The target is a cupin from Alphaproteobacteria.

Target sequence: MTTKAPHIFRSPNRNEYWLGERIYVRELMNSPDEPDMSLAMCRVPVGVTTQLHSLSILEWYILESGCGLMEIDGQTATMKVGDCVRIKPGQSQRITNKGKIDLIFQSICRPRFTPDTYTNLENEDES

Starting minibinder sequence: NKNMEAFVEAASEAEYLVDIGDVKALEKLYKEMKKKFKGKEQKKFIKVVKKYIKKRKKGLNAEKETEKLDRMNQIAFFNYLQAFQ

The two are predicted to dock like this:
Amino acid sequence: MTTKAPHIFRSPNRNEYWLGERIYVRELMNSPDEPDMSLAMCRVPVGVTTQLHSLSILEWYILESGCGLMEIDGQTATMKVGDCVRIKPGQSQRITNKGKIDLIFQSICRPRFTPDTYTNLENEDES
Amino acid sequence: NKNMEAFVEAASEAEYLVDIGDVKALEKLYKEMKKKFKGKEQKKFIKVVKKYIKKRKKGLNAEKETEKLDRMNQIAFFNYLQAFQ
Repeated sequence: MTTKAPHIFRSPNRNEYWLGERIYVRELMNSPDEPDMSLAMCRVPVGVTTQLHSLSILEWYILESGCGLMEIDGQTATMKVGDCVRIKPGQSQRITNKGKIDLIFQSICRPRFTPDTYTNLENEDES
Repeated sequence: NKNMEAFVEAASEAEYLVDIGDVKALEKLYKEMKKKFKGKEQKKFIKVVKKYIKKRKKGLNAEKETEKLDRMNQIAFFNYLQAFQ
């Protein structure tokens, strides 16, 4: 019996991509071989607010660089480097880069992110 | 897959130009995309870009087109990601 080498998941993205959520995304790992989670790097330029949305799955942000104003279900708090936030399924979310440098964070989803988990809330009446 | 990657890159640029409101640059990109991308789903995306441009030139609301482009780009990005692996 031979032991197997570690399975290294290589990012399928060589570059990051701007998406309509107003965010640059580079997927680190999002494979059907690992259905229980996905990992992405996210970058929000100065002055940008991401699209208001919800996911049907659990998500965490881990803040790597800059600072952001996190909004979950209409409640806000500042995130700084090293902070983590949990976003429960069905909660609305958006984050604003009010700082002077790019806001960079990792997004961890459980189970893995697929487009069918995403609901755009930006055009709904929230007043 | 070189064509899929090139499309995702172009669609990403189109979304950026929509978000910053640069309709002139978007029209240039649209013409390039129309020449290069012939796949069924690619053509659907390009048609929505055309409609967006038309509405913006007339000063009309294009939020429906923006929402369609957002969703189509998200799906195209994900499909490329899955096919590449």

All structures and binding outcomes here come from computed models of the complex, not from measurements.

## Variant 1: Q74→S

The starting design is the first template, the design to which replacements are made. Its Q74, on helix 4, hydrogen-bonds to target E21 and rests against target P115 and Y118. Predicted binding strength for the Q74→S variant is lower than for the template.

The variant cannot be placed reliably on the target, so its contacts are unknown. Serine may be too short to reach glutamine's partners. Q74 stays.

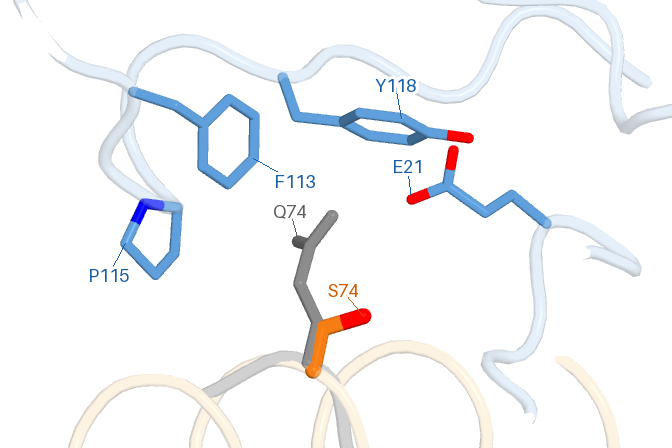
Q74→S near target E21, P115 and Y118, with the old side chain gray, the new one orange and target residues blue. The close-ups each come from a single predicted structure, whose polar contacts are dashed; the text counts only contacts that most of the models share.

## Variant 2: F78→Y and F84→L

On binder helix 4, F78 lies against target T114 and P115, and F84 against target P12. With F78→Y and F84→L together, the binder is predicted to associate far more readily than the template.

Y78 hydrogen-bonds to target E27 and contacts target F113 and P115, while L84 still meets P12. Binder Q85 gains a hydrogen bond to target S31, although binder F77 loses touch with target N13 and V25. Tyrosine's hydroxyl plausibly suits this partly polar patch, but neither replacement can be credited alone. This variant becomes the template.

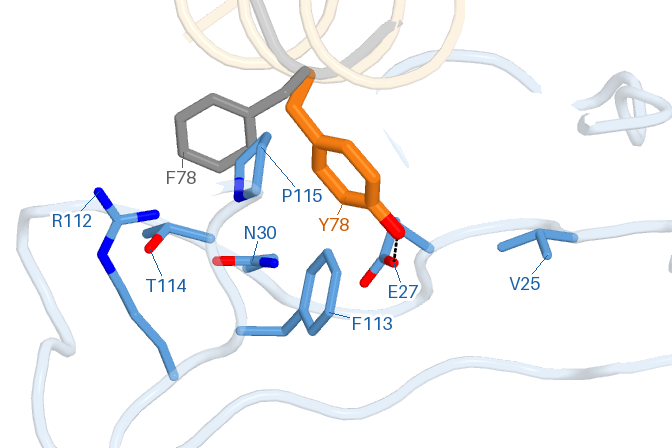
F78→Y among target E27, R112, F113, T114 and P115.

## Variant 3: Q85→L

Q85, in the loop that ends the binder, hydrogen-bonds to target S31 and the backbone of target N30. Engineered into the template, Q85→L is predicted to loosen binding greatly.

No dependable binding arrangement emerges. Leucine's side chain cannot form hydrogen bonds, so the replacement probably removes a polar anchor. The template keeps Q85.

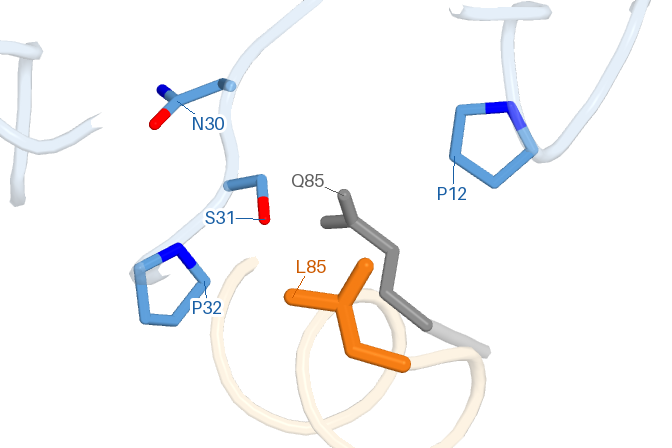
Q85→L laid onto the template's pose, beside target N30, S31 and P32.

## Variant 4: E15→V

E15, on binder helix 1, sits against target W18 and G20. When E15→V is evaluated, it helps predicted binding.

V15 keeps only the W18 contact. A compact, nonpolar side chain may be a better neighbor for the tryptophan ring than a carboxylate, which is costly to withdraw from water. V15 is carried forward.

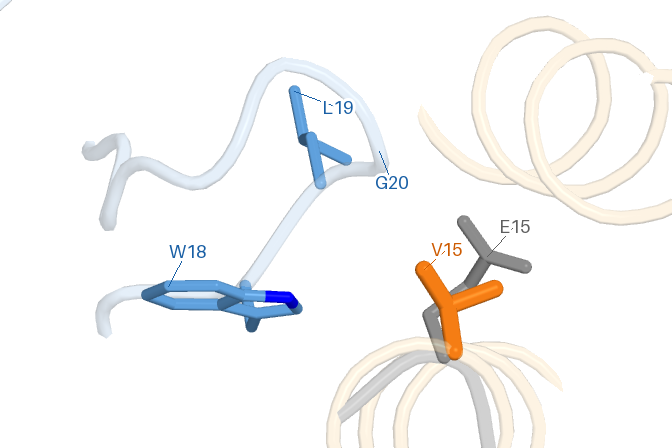
E15→V beside target W18, L19 and G20.

## Variant 5: E9→M

Also on helix 1, binder E9 leans on target Y17. Computed binding strength for the E9→M variant seems level with the template.

M9 meets the same tyrosine, and binder L84 gains contact with target N13. Glutamate's carbon stem may already supply what the ring needs, leaving methionine little to add. E9 stays.

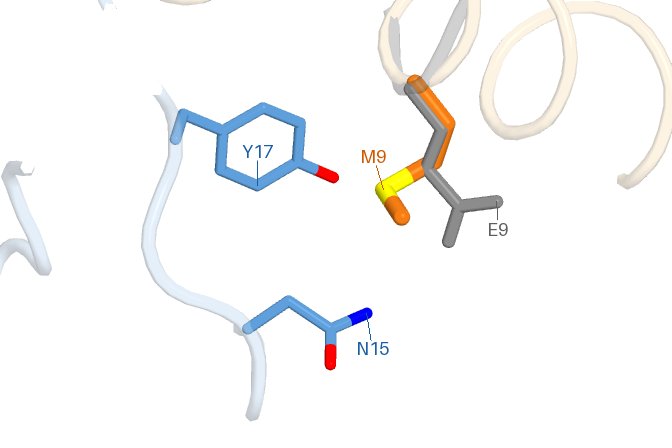
E9→M near target N15 and Y17.

## Variant 6: E63→S

E63, on binder helix 4, only grazes target N123. The E63→S variant is expected to associate more readily than the template.

S63 has no consistent contact with the target, so contacts do not explain the gain. One possibility is that removing a negative charge eases repulsion from target E124 and E126. S63 joins the template.

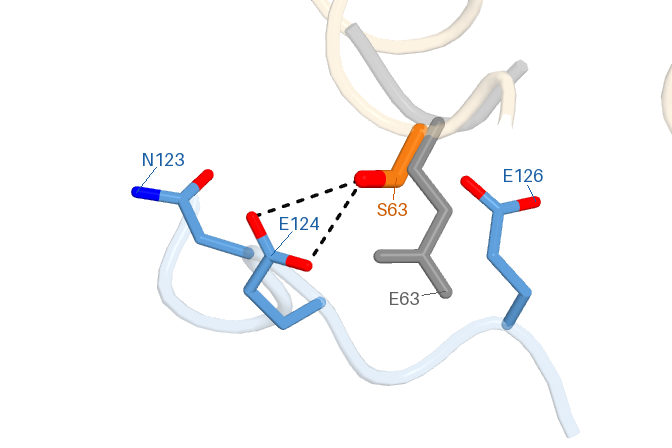
E63→S near target N123, E124 and E126.

## Variant 7: L81→N

L81, on binder helix 4, touches target P12 and E27. Introduced into the template, L81→N tightens modelled binding.

N81 retains only E27, and its neighbors adjust. Binder F77 regains target V25. Binder Y78 switches its hydrogen bond from target E27 to R112, and touches target T114 in place of E27 and F113. A small polar amide may suit the charged E27 better than leucine does, or the gain may come from the rearrangement. This variant is the new template.

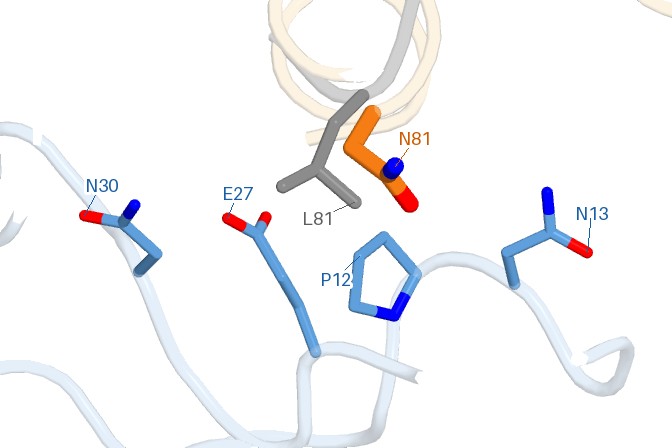
L81→N among target P12, N13, E27 and N30.

## Variant 8: Y16→R

Y16, on binder helix 1, rests on target W18. On evaluation, Y16→R neither helps nor hurts predicted binding.

R16 keeps that contact. Arginine's flat, charged end can lie against an aromatic ring, which may let it stand in for tyrosine. The template keeps Y16.

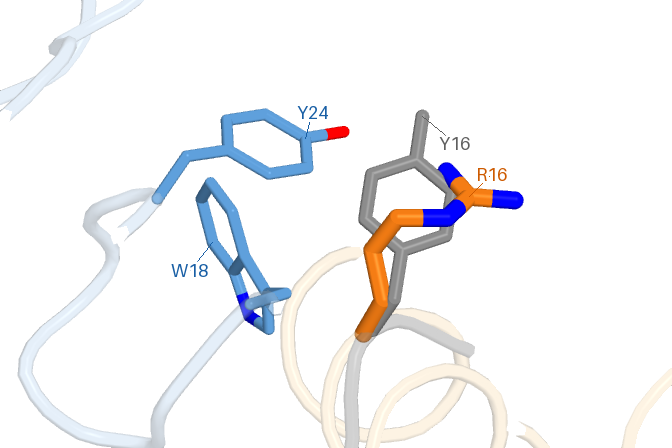
Y16→R near target W18 and Y24.

## Variant 9: Y16→W and Q82→K

Binder Y16 contacts target W18, while Q82, on helix 4, hydrogen-bonds to the backbone of target N30. Predicted binding strength with Y16→W and Q82→K is far lower than for the template.

W16 still meets target W18, but K82 merely brushes target P32. The binder shifts, and its D70, N73 and Y78 lose their hydrogen bonds to target Q51, W18 and R112, respectively. Lysine may be repelled by R112, though tryptophan's bulk could also contribute. Neither replacement is kept.

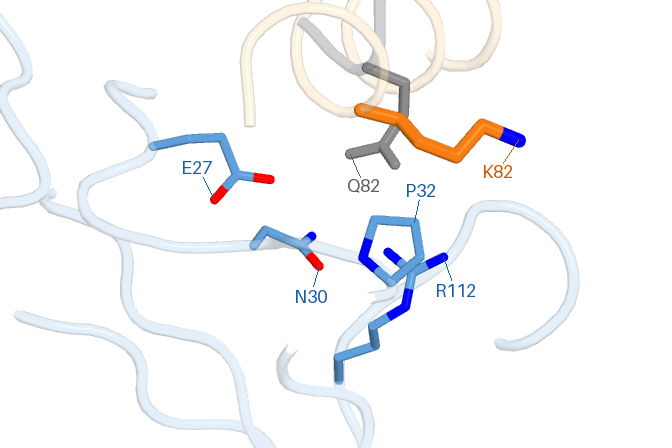
Q82→K near target N30, P32 and R112.

## Variant 10: E9→I and N73→I

Binder E9 touches target Y17, and N73, on helix 4, hydrogen-bonds to the backbone of target W18. The variant carrying E9→I and N73→I is predicted to associate about as readily as the template.

I9 stays against Y17, and I73 trades the hydrogen bond for contact with target L19. Binder N81 gains hydrogen bonds to target N13 and E27. Gains and losses may roughly cancel, and the template is unchanged.

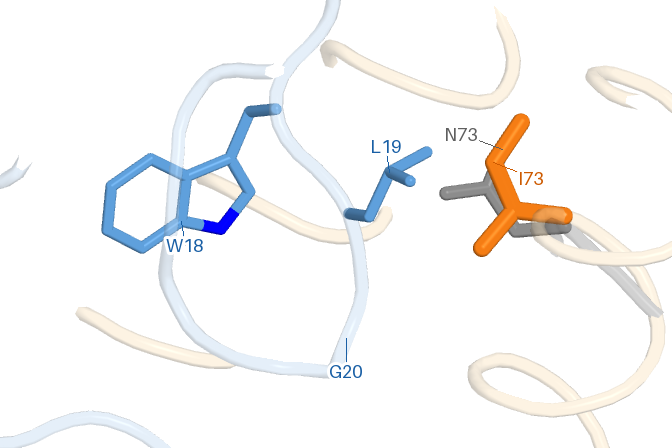
N73→I beside target W18, L19 and G20.

## Variant 11: I75→L and N81→Y

On binder helix 4, I75 adjoins target P115 and N81 adjoins target E27. Built into the template together, I75→L and N81→Y loosen predicted binding.

L75 keeps the proline contact. Y81 touches E27 and hydrogen-bonds to the backbone of target N30, but binder L84 comes away from target P12 and N13. The large ring may crowd this end of the helix, although its effect cannot be separated from that of L75. Both replacements are dropped.

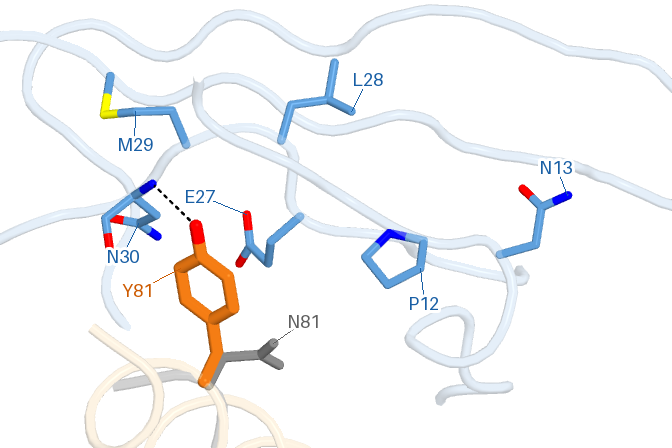
N81→Y among target P12, N13, E27 and N30.

## Variant 12: E67→K

E67, on binder helix 4, makes only glancing contact with target N120 and N123. In the models, E67→K neither helps nor hurts binding.

K67 settles against N123. Tolerance of a charge reversal suggests an exposed position that contributes little. E67 stays.

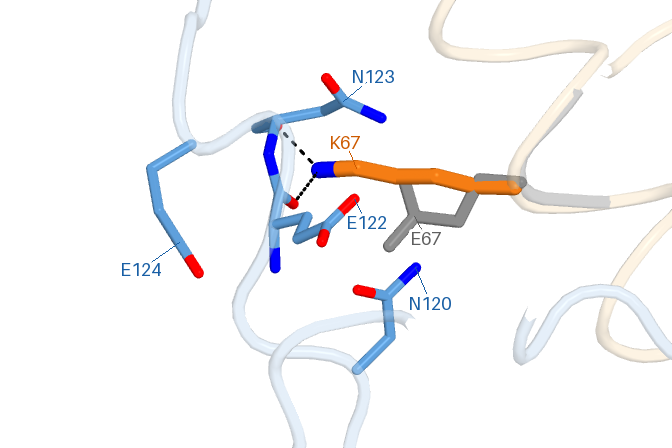
E67→K near target N120, E122, N123 and E124.

## Variant 13: Y78→A

Binder Y78 hydrogen-bonds to target R112 and lies across target T114 and P115. Computed binding strength for the Y78→A variant is far lower than for the template.

A78 reaches only P115. Binder D70 and Q82 also lose their hydrogen bonds to target Q51 and N30. Because this replacement is made alone, it points to the tyrosine as a major support, probably filling space and steadying the helix in a way a methyl group cannot. Y78 is retained.

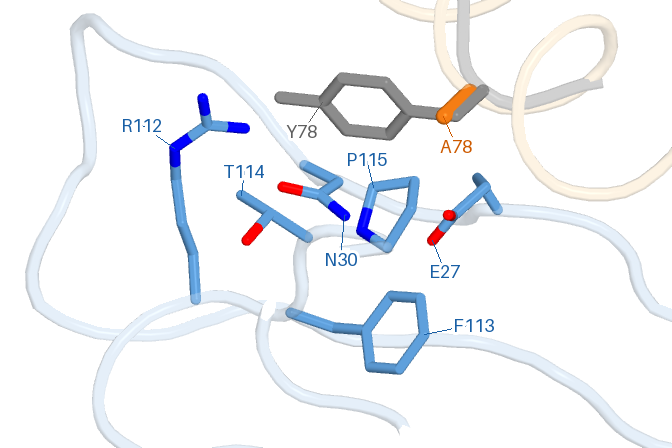
Y78→A beside target R112, F113, T114 and P115.

## Variant 14: D19→Q and Q82→Y

D19, on binder helix 1, hydrogen-bonds to target W18, and binder Q82 to the backbone of target N30. With D19→Q and Q82→Y, the binder is expected to associate far less readily than the template.

Q19 keeps the W18 bond and adds a bond to the backbone of target G20, while Y82 bonds to target R112 in place of N30. However, binder V15 loses contact with W18, and binder D70 and N73 lose their hydrogen bonds to the target. The larger side chains may gain local contacts at the expense of the overall fit, though which is responsible is unclear. The template stands.

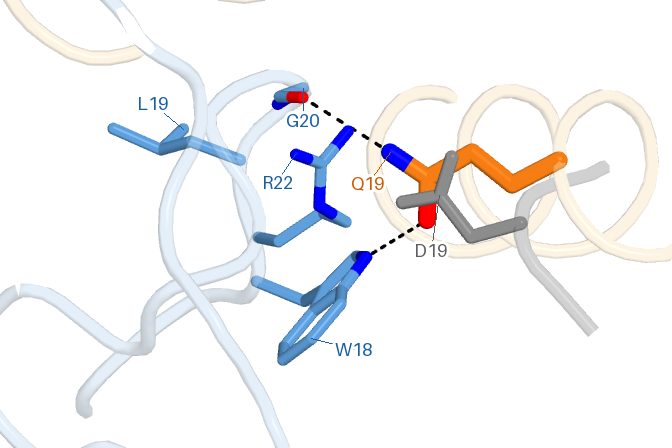
D19→Q near target W18, G20 and R22.

## Variant 15: Q82→D

Binder Q82 again starts with its hydrogen bond to the backbone of target N30. Engineered into the template, Q82→D preserves predicted binding.

D82 gives up that bond but touches target P32 and forms a salt bridge with target R112. Binder Y78 moves its hydrogen bond from R112 back to target E27. The charge pairing plausibly makes up for what is lost. With no clear gain, Q82 stays.

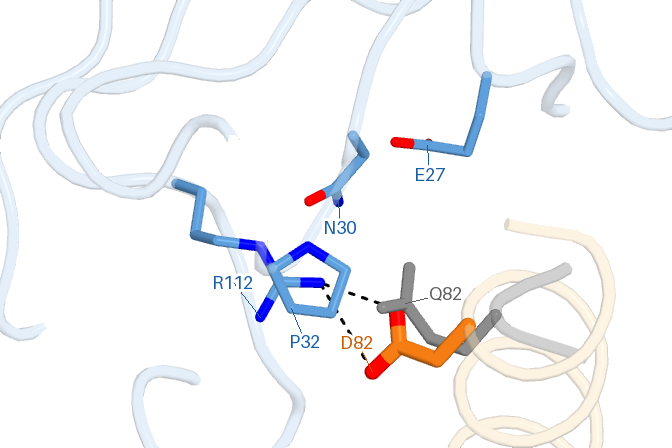
Q82→D among target E27, N30, P32 and R112.

## Variant 16: D19→W and Y78→T

Binder D19 hydrogen-bonds to target W18, and binder Y78 engages target R112, T114 and P115. Evaluated together, D19→W and Y78→T hurt predicted binding severely.

The variant's position on the target is too uncertain to assign contacts. Losing the tyrosine ring could be enough, given the result for Y78→A, but a bulky W19 may also interfere. Neither replacement is adopted.

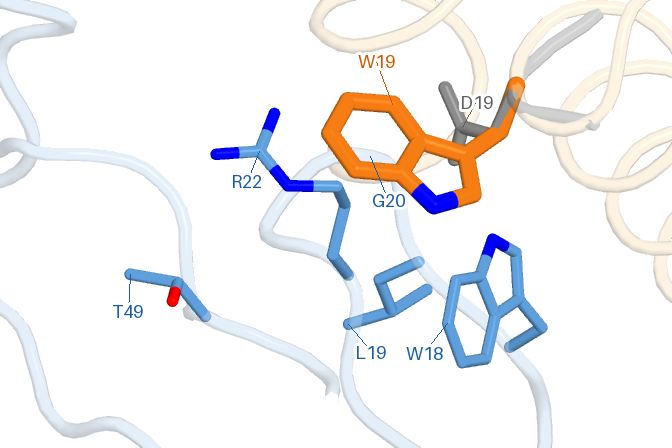
D19→W laid onto the template's pose, near target W18, G20, R22 and T49.

## What the target wants from a binder

The best design is variant 7, which carries E15→V, E63→S, F78→Y, L81→N and F84→L. It is predicted to bind far better than the start, and its interface is modelled with confidence.

Final sequence: NKNMEAFVEAASEAVYLVDIGDVKALEKLYKEMKKKFKGKEQKKFIKVVKKYIKKRKKGLNASKETEKLDRMNQIAFYNYNQALQ

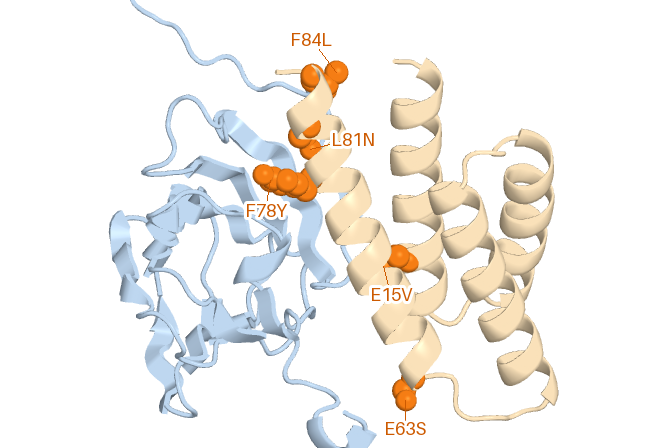
The final complex, with the target pale blue, the binder pale orange and side chains that differ from the start as orange spheres.

The predictions favor an interface carried largely by binder helix 4. They favor a large aromatic at position 78, with tyrosine meeting target R112, T114 and P115, and glutamines at 74 and 85, reaching target Y118 and the N30–S31 loop. Asparagine is preferred to leucine at binder position 81, and serine to glutamate at 63, while position 82 accepts glutamine or aspartate. Binder F77 and L84 supply nonpolar contact, though neither is tested in isolation.

Binder helix 1 covers target Y17 and W18. Here the models prefer a compact, nonpolar valine at position 15, and tolerate methionine at 9 or arginine at 16.

The predictions argue against shrinking binder positions 74 or 78, or putting leucine at 85. They also disfavor larger residues at 19, tyrosine at 81, and lysine or tyrosine at 82, although that evidence comes only from paired replacements.